Student: The target is a peptidylprolyl isomerase from Hypocreales: MGVTKTTHTAGNGAQPSNGDTVTIEYTGYLKDPSKPNNKGDKFDSSVGRGDFVVKIGVGQVIKGWDEGVTKMKVGEKATLDISSDYGYGAKGFPGHIPPNSDLIFDVELKNVKK

The starting nanobody, numbered sequentially, is: QVQLQESGGGLVQAGGSLRLSCAASGSMMQQHVHGWYRQAPGKQRELVAVIHEHEHRVADSVKGRFTISRDNAKNTVYLQMDSLRPEDTAVYYCNAKMAGQYIDWYWGQGTQVTVSS

Co-folded model of the target and the binder:
Amino acid sequence: MGVTKTTHTAGNGAQPSNGDTVTIEYTGYLKDPSKPNNKGDKFDSSVGRGDFVVKIGVGQVIKGWDEGVTKMKVGEKATLDISSDYGYGAKGFPGHIPPNSDLIFDVELKNVKK
Amino acid sequence: QVQLQESGGGLVQAGGSLRLSCAASGSMMQQHVHGWYRQAPGKQRELVAVIHEHEHRVADSVKGRFTISRDNAKNTVYLQMDSLRPEDTAVYYCNAKMAGQYIDWYWGQGTQVTVSS
Repeated sequence: MGVTKTTHTAGNGAQPSNGDTVTIEYTGYLKDPSKPNNKGDKFDSSVGRGDFVVKIGVGQVIKGWDEGVTKMKVGEKATLDISSDYGYGAKGFPGHIPPNSDLIFDVELKNVKK
Repeated sequence: QVQLQESGGGLVQAGGSLRLSCAASGSMMQQHVHGWYRQAPGKQRELVAVIHEHEHRVADSVKGRFTISRDNAKNTVYLQMDSLRPEDTAVYYCNAKMAGQYIDWYWGQGTQVTVSS
């Protein structure tokens, strides 16, 4: 499985279906097993910018988010451990994410709109 | 859909300056991560500079000479190129990606910069 979710705070609200709009707070790190919690360099965060709103489960975001976030419930805080093929793959994201990077995201699912 | 248009390229003598502009259009403009890339004849496209929110980086080959900046009110990203050298001659492309983990990339068509000795 290309994404592993570890729940830190259970949610008790709605679970997104494919095509739903989700509101997420997140911080993303390059995975580095030599660092605490496998969190290497931070490459992106919604903290300080406002929550991220996107249609989930429809291929607009990396596959690890489509599969990981649709397994969360509103109110849940979790860590998503995403293999590179469920992230940005061999191409990476030049200037931000090297090729073949595994990723760690701390995420909170704040809302689902059907 | 995002569309990007570069402008500001041209012919300049070594030691001169140019400012490139990347104007963005579409409903998602204010959240993009933007980069400038260049491709000289016979070479691969290479990263020149990237800007995300308040963070920016430039390639080592242009450090101290090029500066990237963003004007959110105008939906425009700039590349200020100072102390230009003939090896900076290339087609310069901007690109953009929406903030978050979107998979789509948007590229401009490029603008030619030619630095004569």

Tutor: The structures and binding effects here are model predictions, so experiments might show something different.

Student: The first mutant combines E53Q, R57N and Q101V. In the binder's CDR2, E53 forms a salt bridge with target R49, and R57 hydrogen-bonds to the G95 backbone. In CDR3, Q101 hydrogen-bonds to D44 and Y88 and packs against I62, W65 and F105. What happens?

Tutor: Computed binding goes down, and no reliable pose emerges. Losing several polar links at once may be too costly, but no single swap can be blamed. The starting sequence remains the working design.

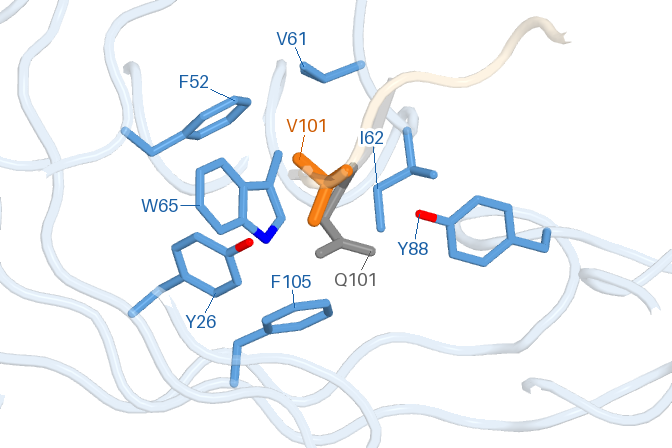
Q101V among target Y26, I62, W65, Y88 and F105, with the old side chain gray, the new one orange and the target blue. Dashes in these pictures mark polar contacts in a single prediction; the text follows the consensus of the predictions, so the two can differ.

Student: What about I103T? This CDR3 isoleucine rests on target V61 and I62 and pairs backbones with Q60.

Tutor: It is predicted to weaken binding sharply, leaving the pose uncertain. Threonine is smaller and more polar, so it probably covers that hydrophobic patch poorly.

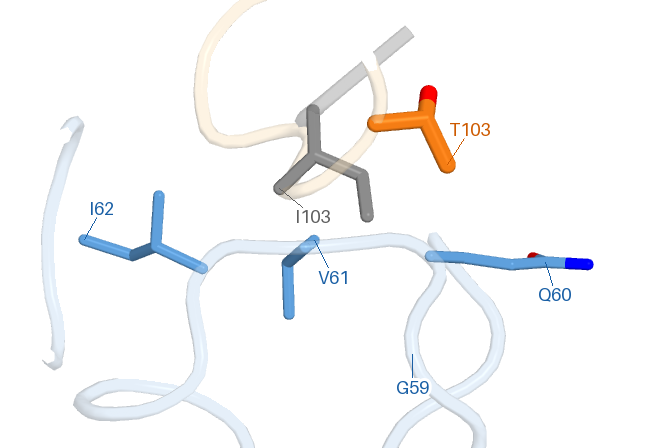
I103T beside target Q60, V61 and I62.

Student: Next come H56P in CDR2, with A99S and G100I in CDR3. H56 has no lasting target contact, A99 grazes Y26, R49 and F52, and the G100 backbone hydrogen-bonds to Y26.

Tutor: The trio outperforms in silico and becomes the working design. S99 packs on target F52, while I100 meets Y88, F93 and H96 and bonds to Y88 through its backbone. P56 makes no steady contact, and binder Q101 loses its bond to D44. Filling an aromatic pocket plausibly helps, though the swaps share the credit.

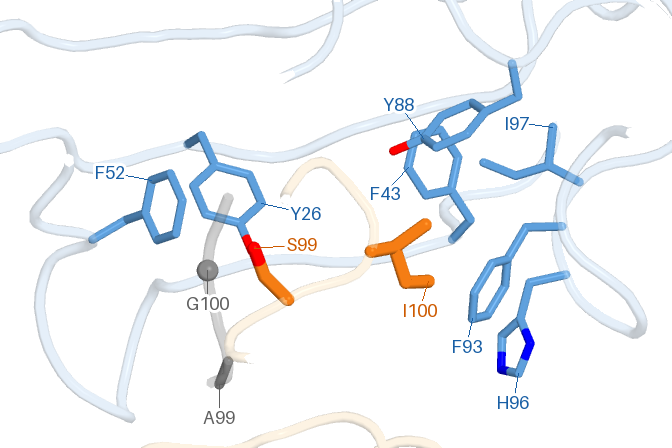
G100I and A99S near target Y26, F52, Y88, F93 and H96, with the old binder laid onto the new pose.

Student: And S99G, which removes the side chain lying against target F52?

Tutor: The calculation disfavors it and finds no dependable pose. Glycine probably gives up that packing and loosens the loop, so S99 stays.

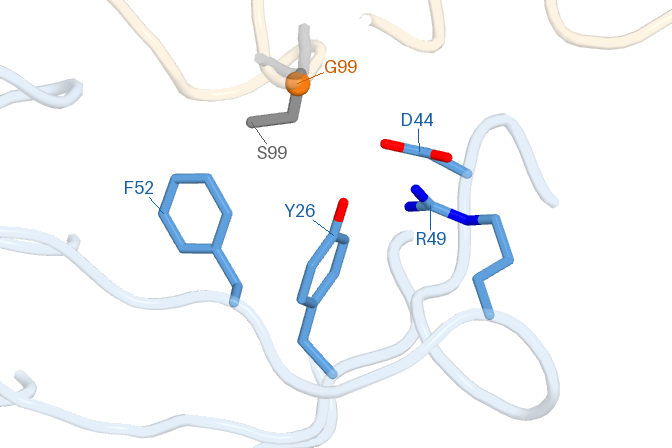
S99G near target Y26, D44, R49 and F52.

Student: How about H52Y, E53D and I100V together? Binder H52, in CDR2, packs against and hydrogen-bonds to target D44 and H96. E53 pairs with R49, and I100 touches Y88, F93 and H96.

Tutor: This mutant underperforms in silico and is dropped. Y52 keeps only packing on H96, and D53 hardly reaches R49, although V100 contacts F43, D44, F93 and I97. The lost CDR2 interactions may explain it, but the effects are entangled.

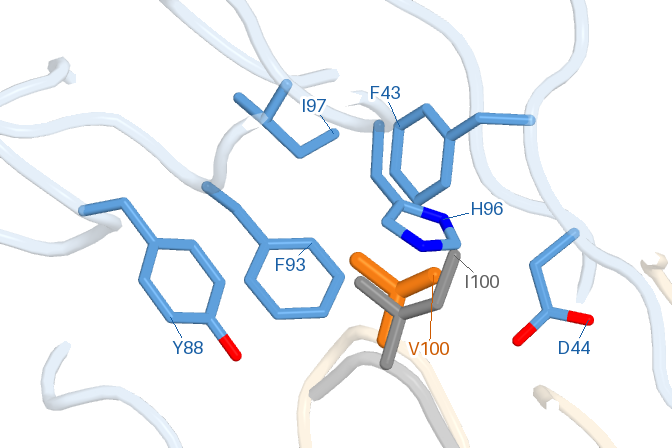
I100V among target F43, D44, Y88, F93 and I97.

Student: What if that histidine, between target D44 and H96, changes alone, as H52L?

Tutor: Computed binding goes up, and L52 joins the working design. Leucine packs against both residues without the hydrogen bonds, while binder I100 trades contact with H96 for F43 and D44. A snug fit seems to matter more here than polar bonding.

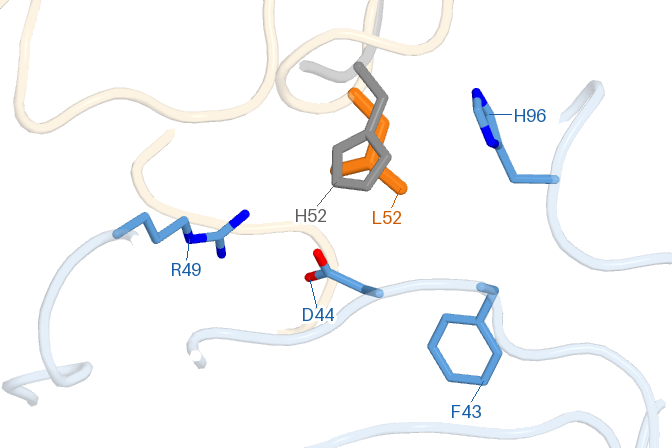
H52L near target F43, D44 and H96.

Student: Then L52Y, replacing the leucine that lies against D44 and H96?

Tutor: Predicted binding falls steeply, with no trustworthy pose. Tyrosine is probably too bulky for the gap, which might also have hurt the earlier mutant containing it. Leucine stays.

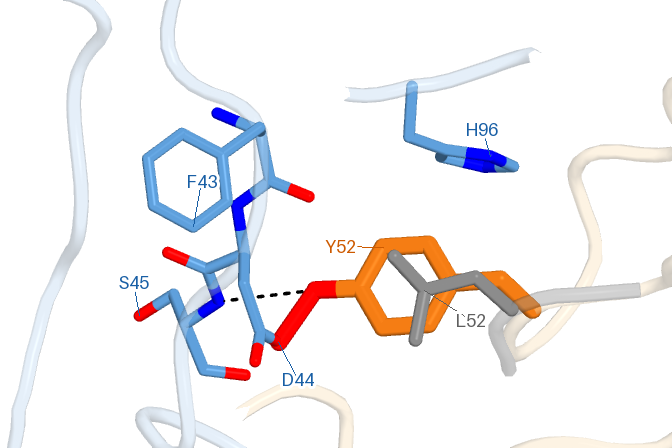
L52Y near target F43, D44 and H96.

Student: Binder R57 hydrogen-bonds to the target's G95 backbone and packs on G95 and H96. What does R57K do?

Tutor: Computed binding is about the same, so arginine remains. Lysine keeps the packing without the hydrogen bond, suggesting that this bond contributes little.

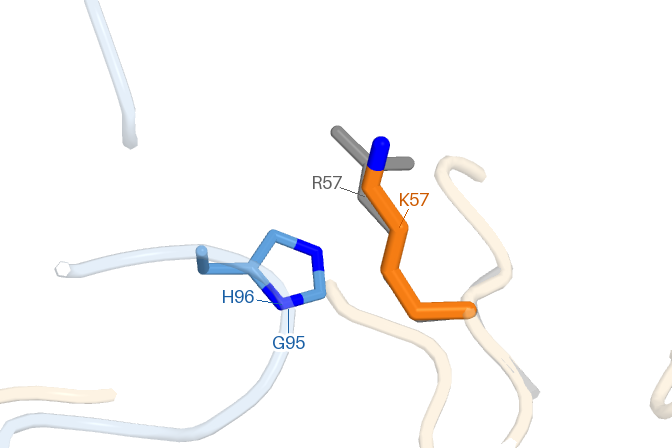
R57K beside target G95 and H96.

Student: And I103M? The isoleucine packs along target Q60, V61 and I62 and pairs backbones with Q60.

Tutor: It is disfavored by the calculation and set aside. Methionine retains those contacts, though binder I100 loses its packing on Y88. A longer, more flexible side chain may seat CDR3 less well.

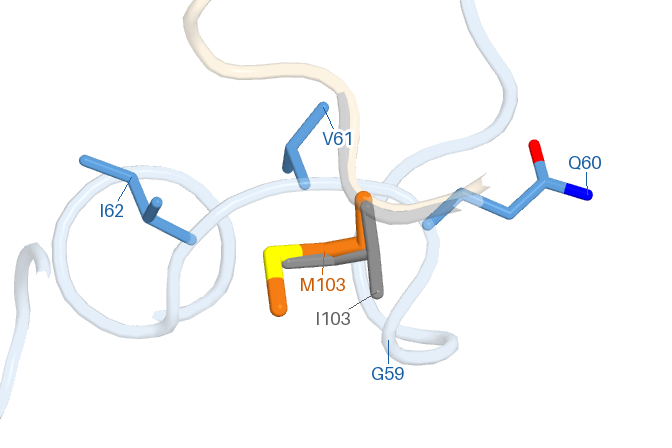
I103M beside target Q60, V61 and I62.

Student: In CDR1, H32 leans on target R49. How does H32Q fare?

Tutor: It is predicted to weaken binding, so H32 stays. Glutamine keeps the packing and even adds a hydrogen bond to R49, so the contacts don't explain the loss.

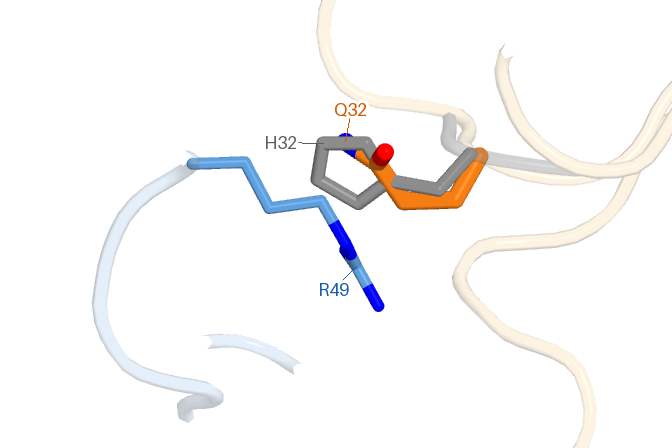
H32Q beside target R49.

Student: What about L52R, putting a positive charge where leucine touches target D44 and H96?

Tutor: It underperforms badly in silico and is discarded. Arginine packs on F43 instead of pairing with D44. Binder H32 gains a hydrogen bond to R49, but E53 loses its salt bridge and R57 its bond to G95. Like tyrosine, arginine seems too large here.

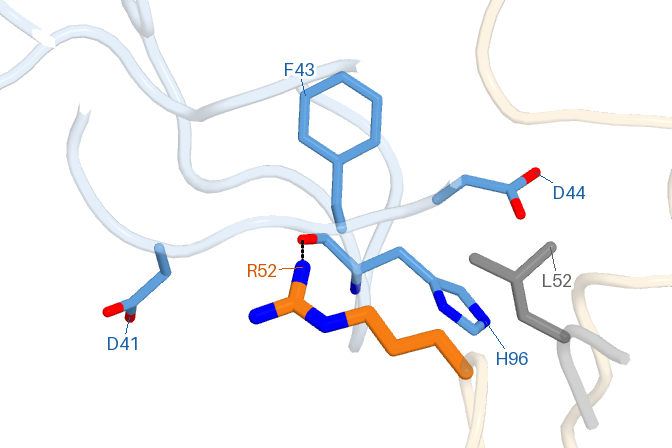
L52R near target D41, F43, D44 and H96.

Student: Now Q101V by itself. Here the glutamine hydrogen-bonds to target Y26 and packs on Y26, F52 and W65, while its backbone bonds to I62 and Y88.

Tutor: The calculation favors it, and it enters the working design. Valine keeps both backbone links and packs on F52, W65 and F105, while binder S99 takes over bonding to Y26. This aromatic pocket probably suits a compact hydrophobic group. The first mutant's result may therefore reflect its other swaps or the earlier loop sequence.

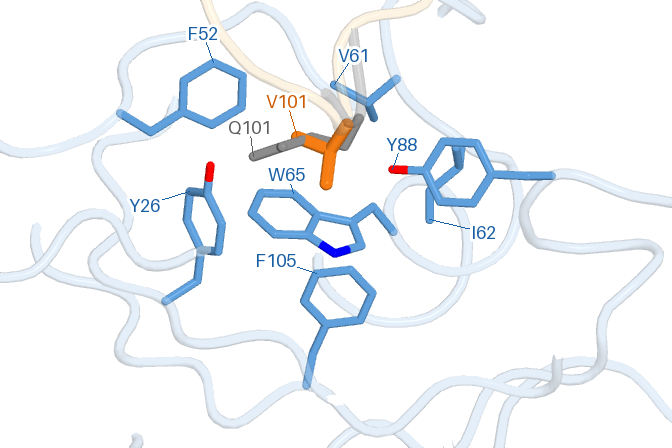
Q101V among target Y26, F52, I62, W65, Y88 and F105.

Student: Does I103L change anything along target Q60, V61 and I62, where the isoleucine sits?

Tutor: Predicted binding is essentially unchanged, and I103 is retained. Leucine makes the same contacts, including the backbone pairing. Together with the threonine and methionine results, this suggests a preference for a branched hydrocarbon of this size.

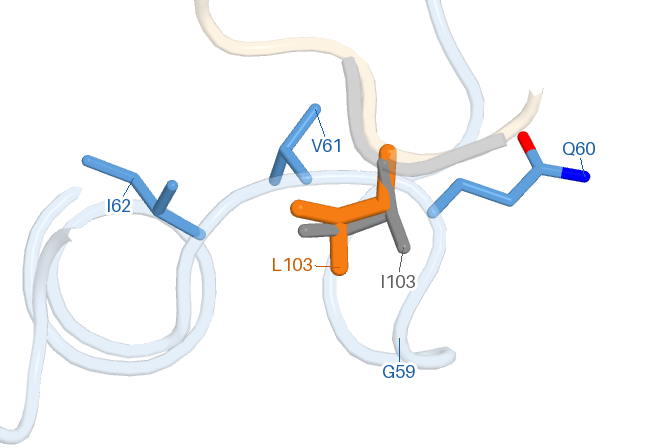
I103L beside target Q60, V61 and I62.

Student: And R57Y, replacing the arginine that bonds to the target's G95 backbone and touches G95 and H96?

Tutor: That swap is predicted to strengthen binding, and the working design takes it. Tyrosine gives up the hydrogen bond and packs on P94 and G95, while binder M29 gains contact with V53. A flat ring probably fits well against this proline and glycine.

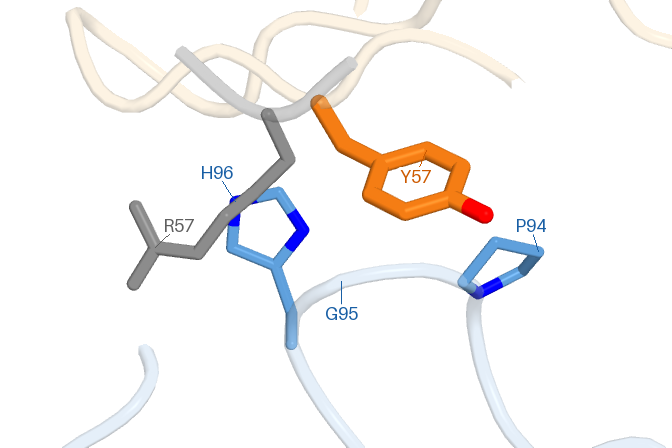
R57Y beside target P94, G95 and H96.

Student: Binder I100 now nestles among target F43, D44, Y88, F93 and I97. What comes of I100T?

Tutor: Computed binding drops, so isoleucine stays. Threonine adds hydrogen bonds to D44 and Y88 but loses packing on F43, Y88 and I97. The new bonds apparently cannot make up for a less well filled pocket.

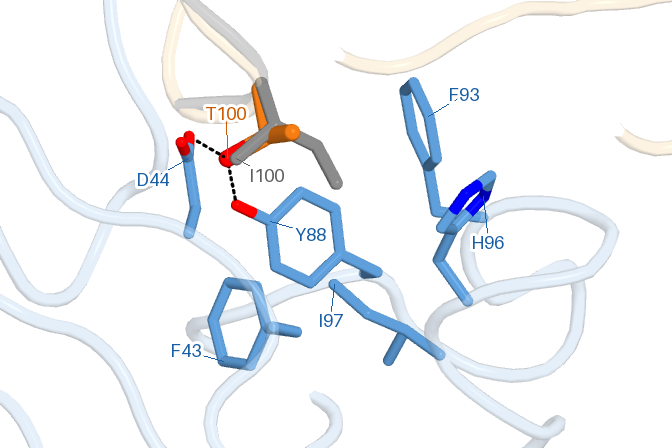
I100T among target F43, D44, Y88, F93 and I97.

Student: What about M29F in CDR1, where methionine touches target V53?

Tutor: It underperforms in silico and is not kept. Phenylalanine finds no stable contact, although binder H32 gains hydrogen bonds to D44 and R49. The rigid ring may be unable to reach V53 as methionine does.

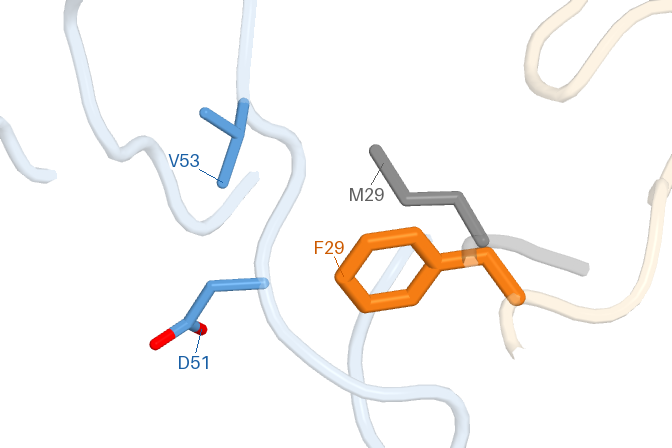
M29F near target D51 and V53.

Student: In CDR2, E55 hydrogen-bonds to target H96 through its backbone. How does E55L compare?

Tutor: The calculation shows no real difference, and E55 remains. Leucine keeps the bond, as expected for a contact that doesn't involve the side chain.

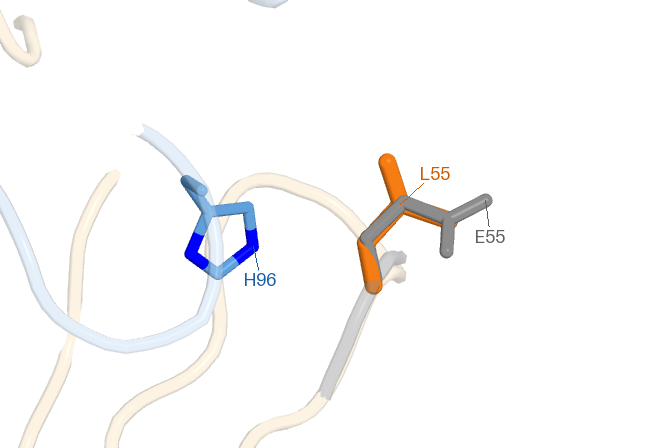
E55L beside target H96.

Student: And E53D alone? The glutamate packs on target R49 and forms a salt bridge with it, close to the like-charged D44.

Tutor: Computed binding holds about level, so E53 stays. Aspartate keeps the salt bridge but loses the packing, and binder M29 loses touch with V53. The charge pairing seems to matter more than side-chain length.

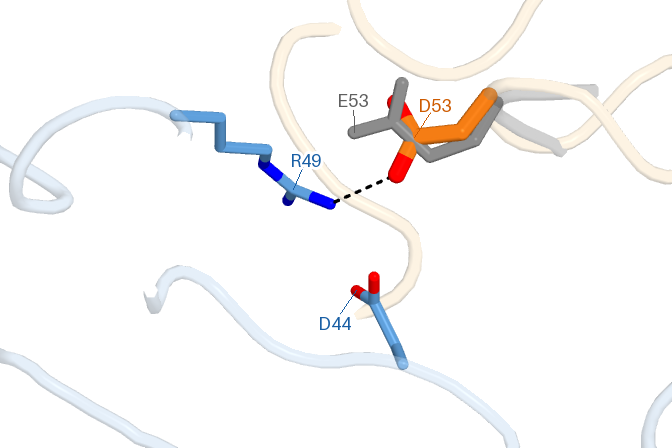
E53D near target D44 and R49.

Student: Which design is best overall?

Tutor: The one carrying H52L, H56P, R57Y, A99S, G100I and Q101V. It has a confidently modelled interface and far outperforms the starting nanobody in silico.

Its sequence is: QVQLQESGGGLVQAGGSLRLSCAASGSMMQQHVHGWYRQAPGKQRELVAVILEHEPYVADSVKGRFTISRDNAKNTVYLQMDSLRPEDTAVYYCNAKMSIVYIDWYWGQGTQVTVSS

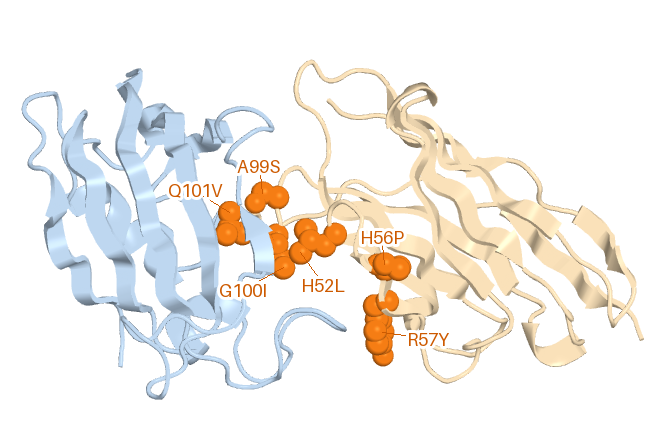
The final complex, with the target pale blue, the binder pale orange and the side chains that differ from the start as orange spheres.

Student: So what does this target want from a binder?

Tutor: The predictions favor a hydrophobic CDR3 anchored by backbone hydrogen bonds to target Q60, I62 and Y88. They prefer isoleucine at binder position 100, against F43, Y88, F93 and I97; valine at 101, against F52, W65 and F105; and isoleucine or leucine at 103, over V61 and I62. Serine at 99 supplies packing on F52 and a bond to Y26. Binder Y102 and W105 also make contact, but were never varied.

Around that core, they favor leucine at binder position 52, against target D44 and H96, and tyrosine at 57, over P94 and G95. Either acidic residue serves at 53, opposite R49, and 55 appears tolerant. M29 and H32 each do better than the alternative tried.

The calculations argue against large side chains at 52, glycine at 99, threonine at 100 or 103, and methionine at 103. Avoid trading close packing for extra hydrogen bonds, since on this target a good fit generally counts for more in predicted binding.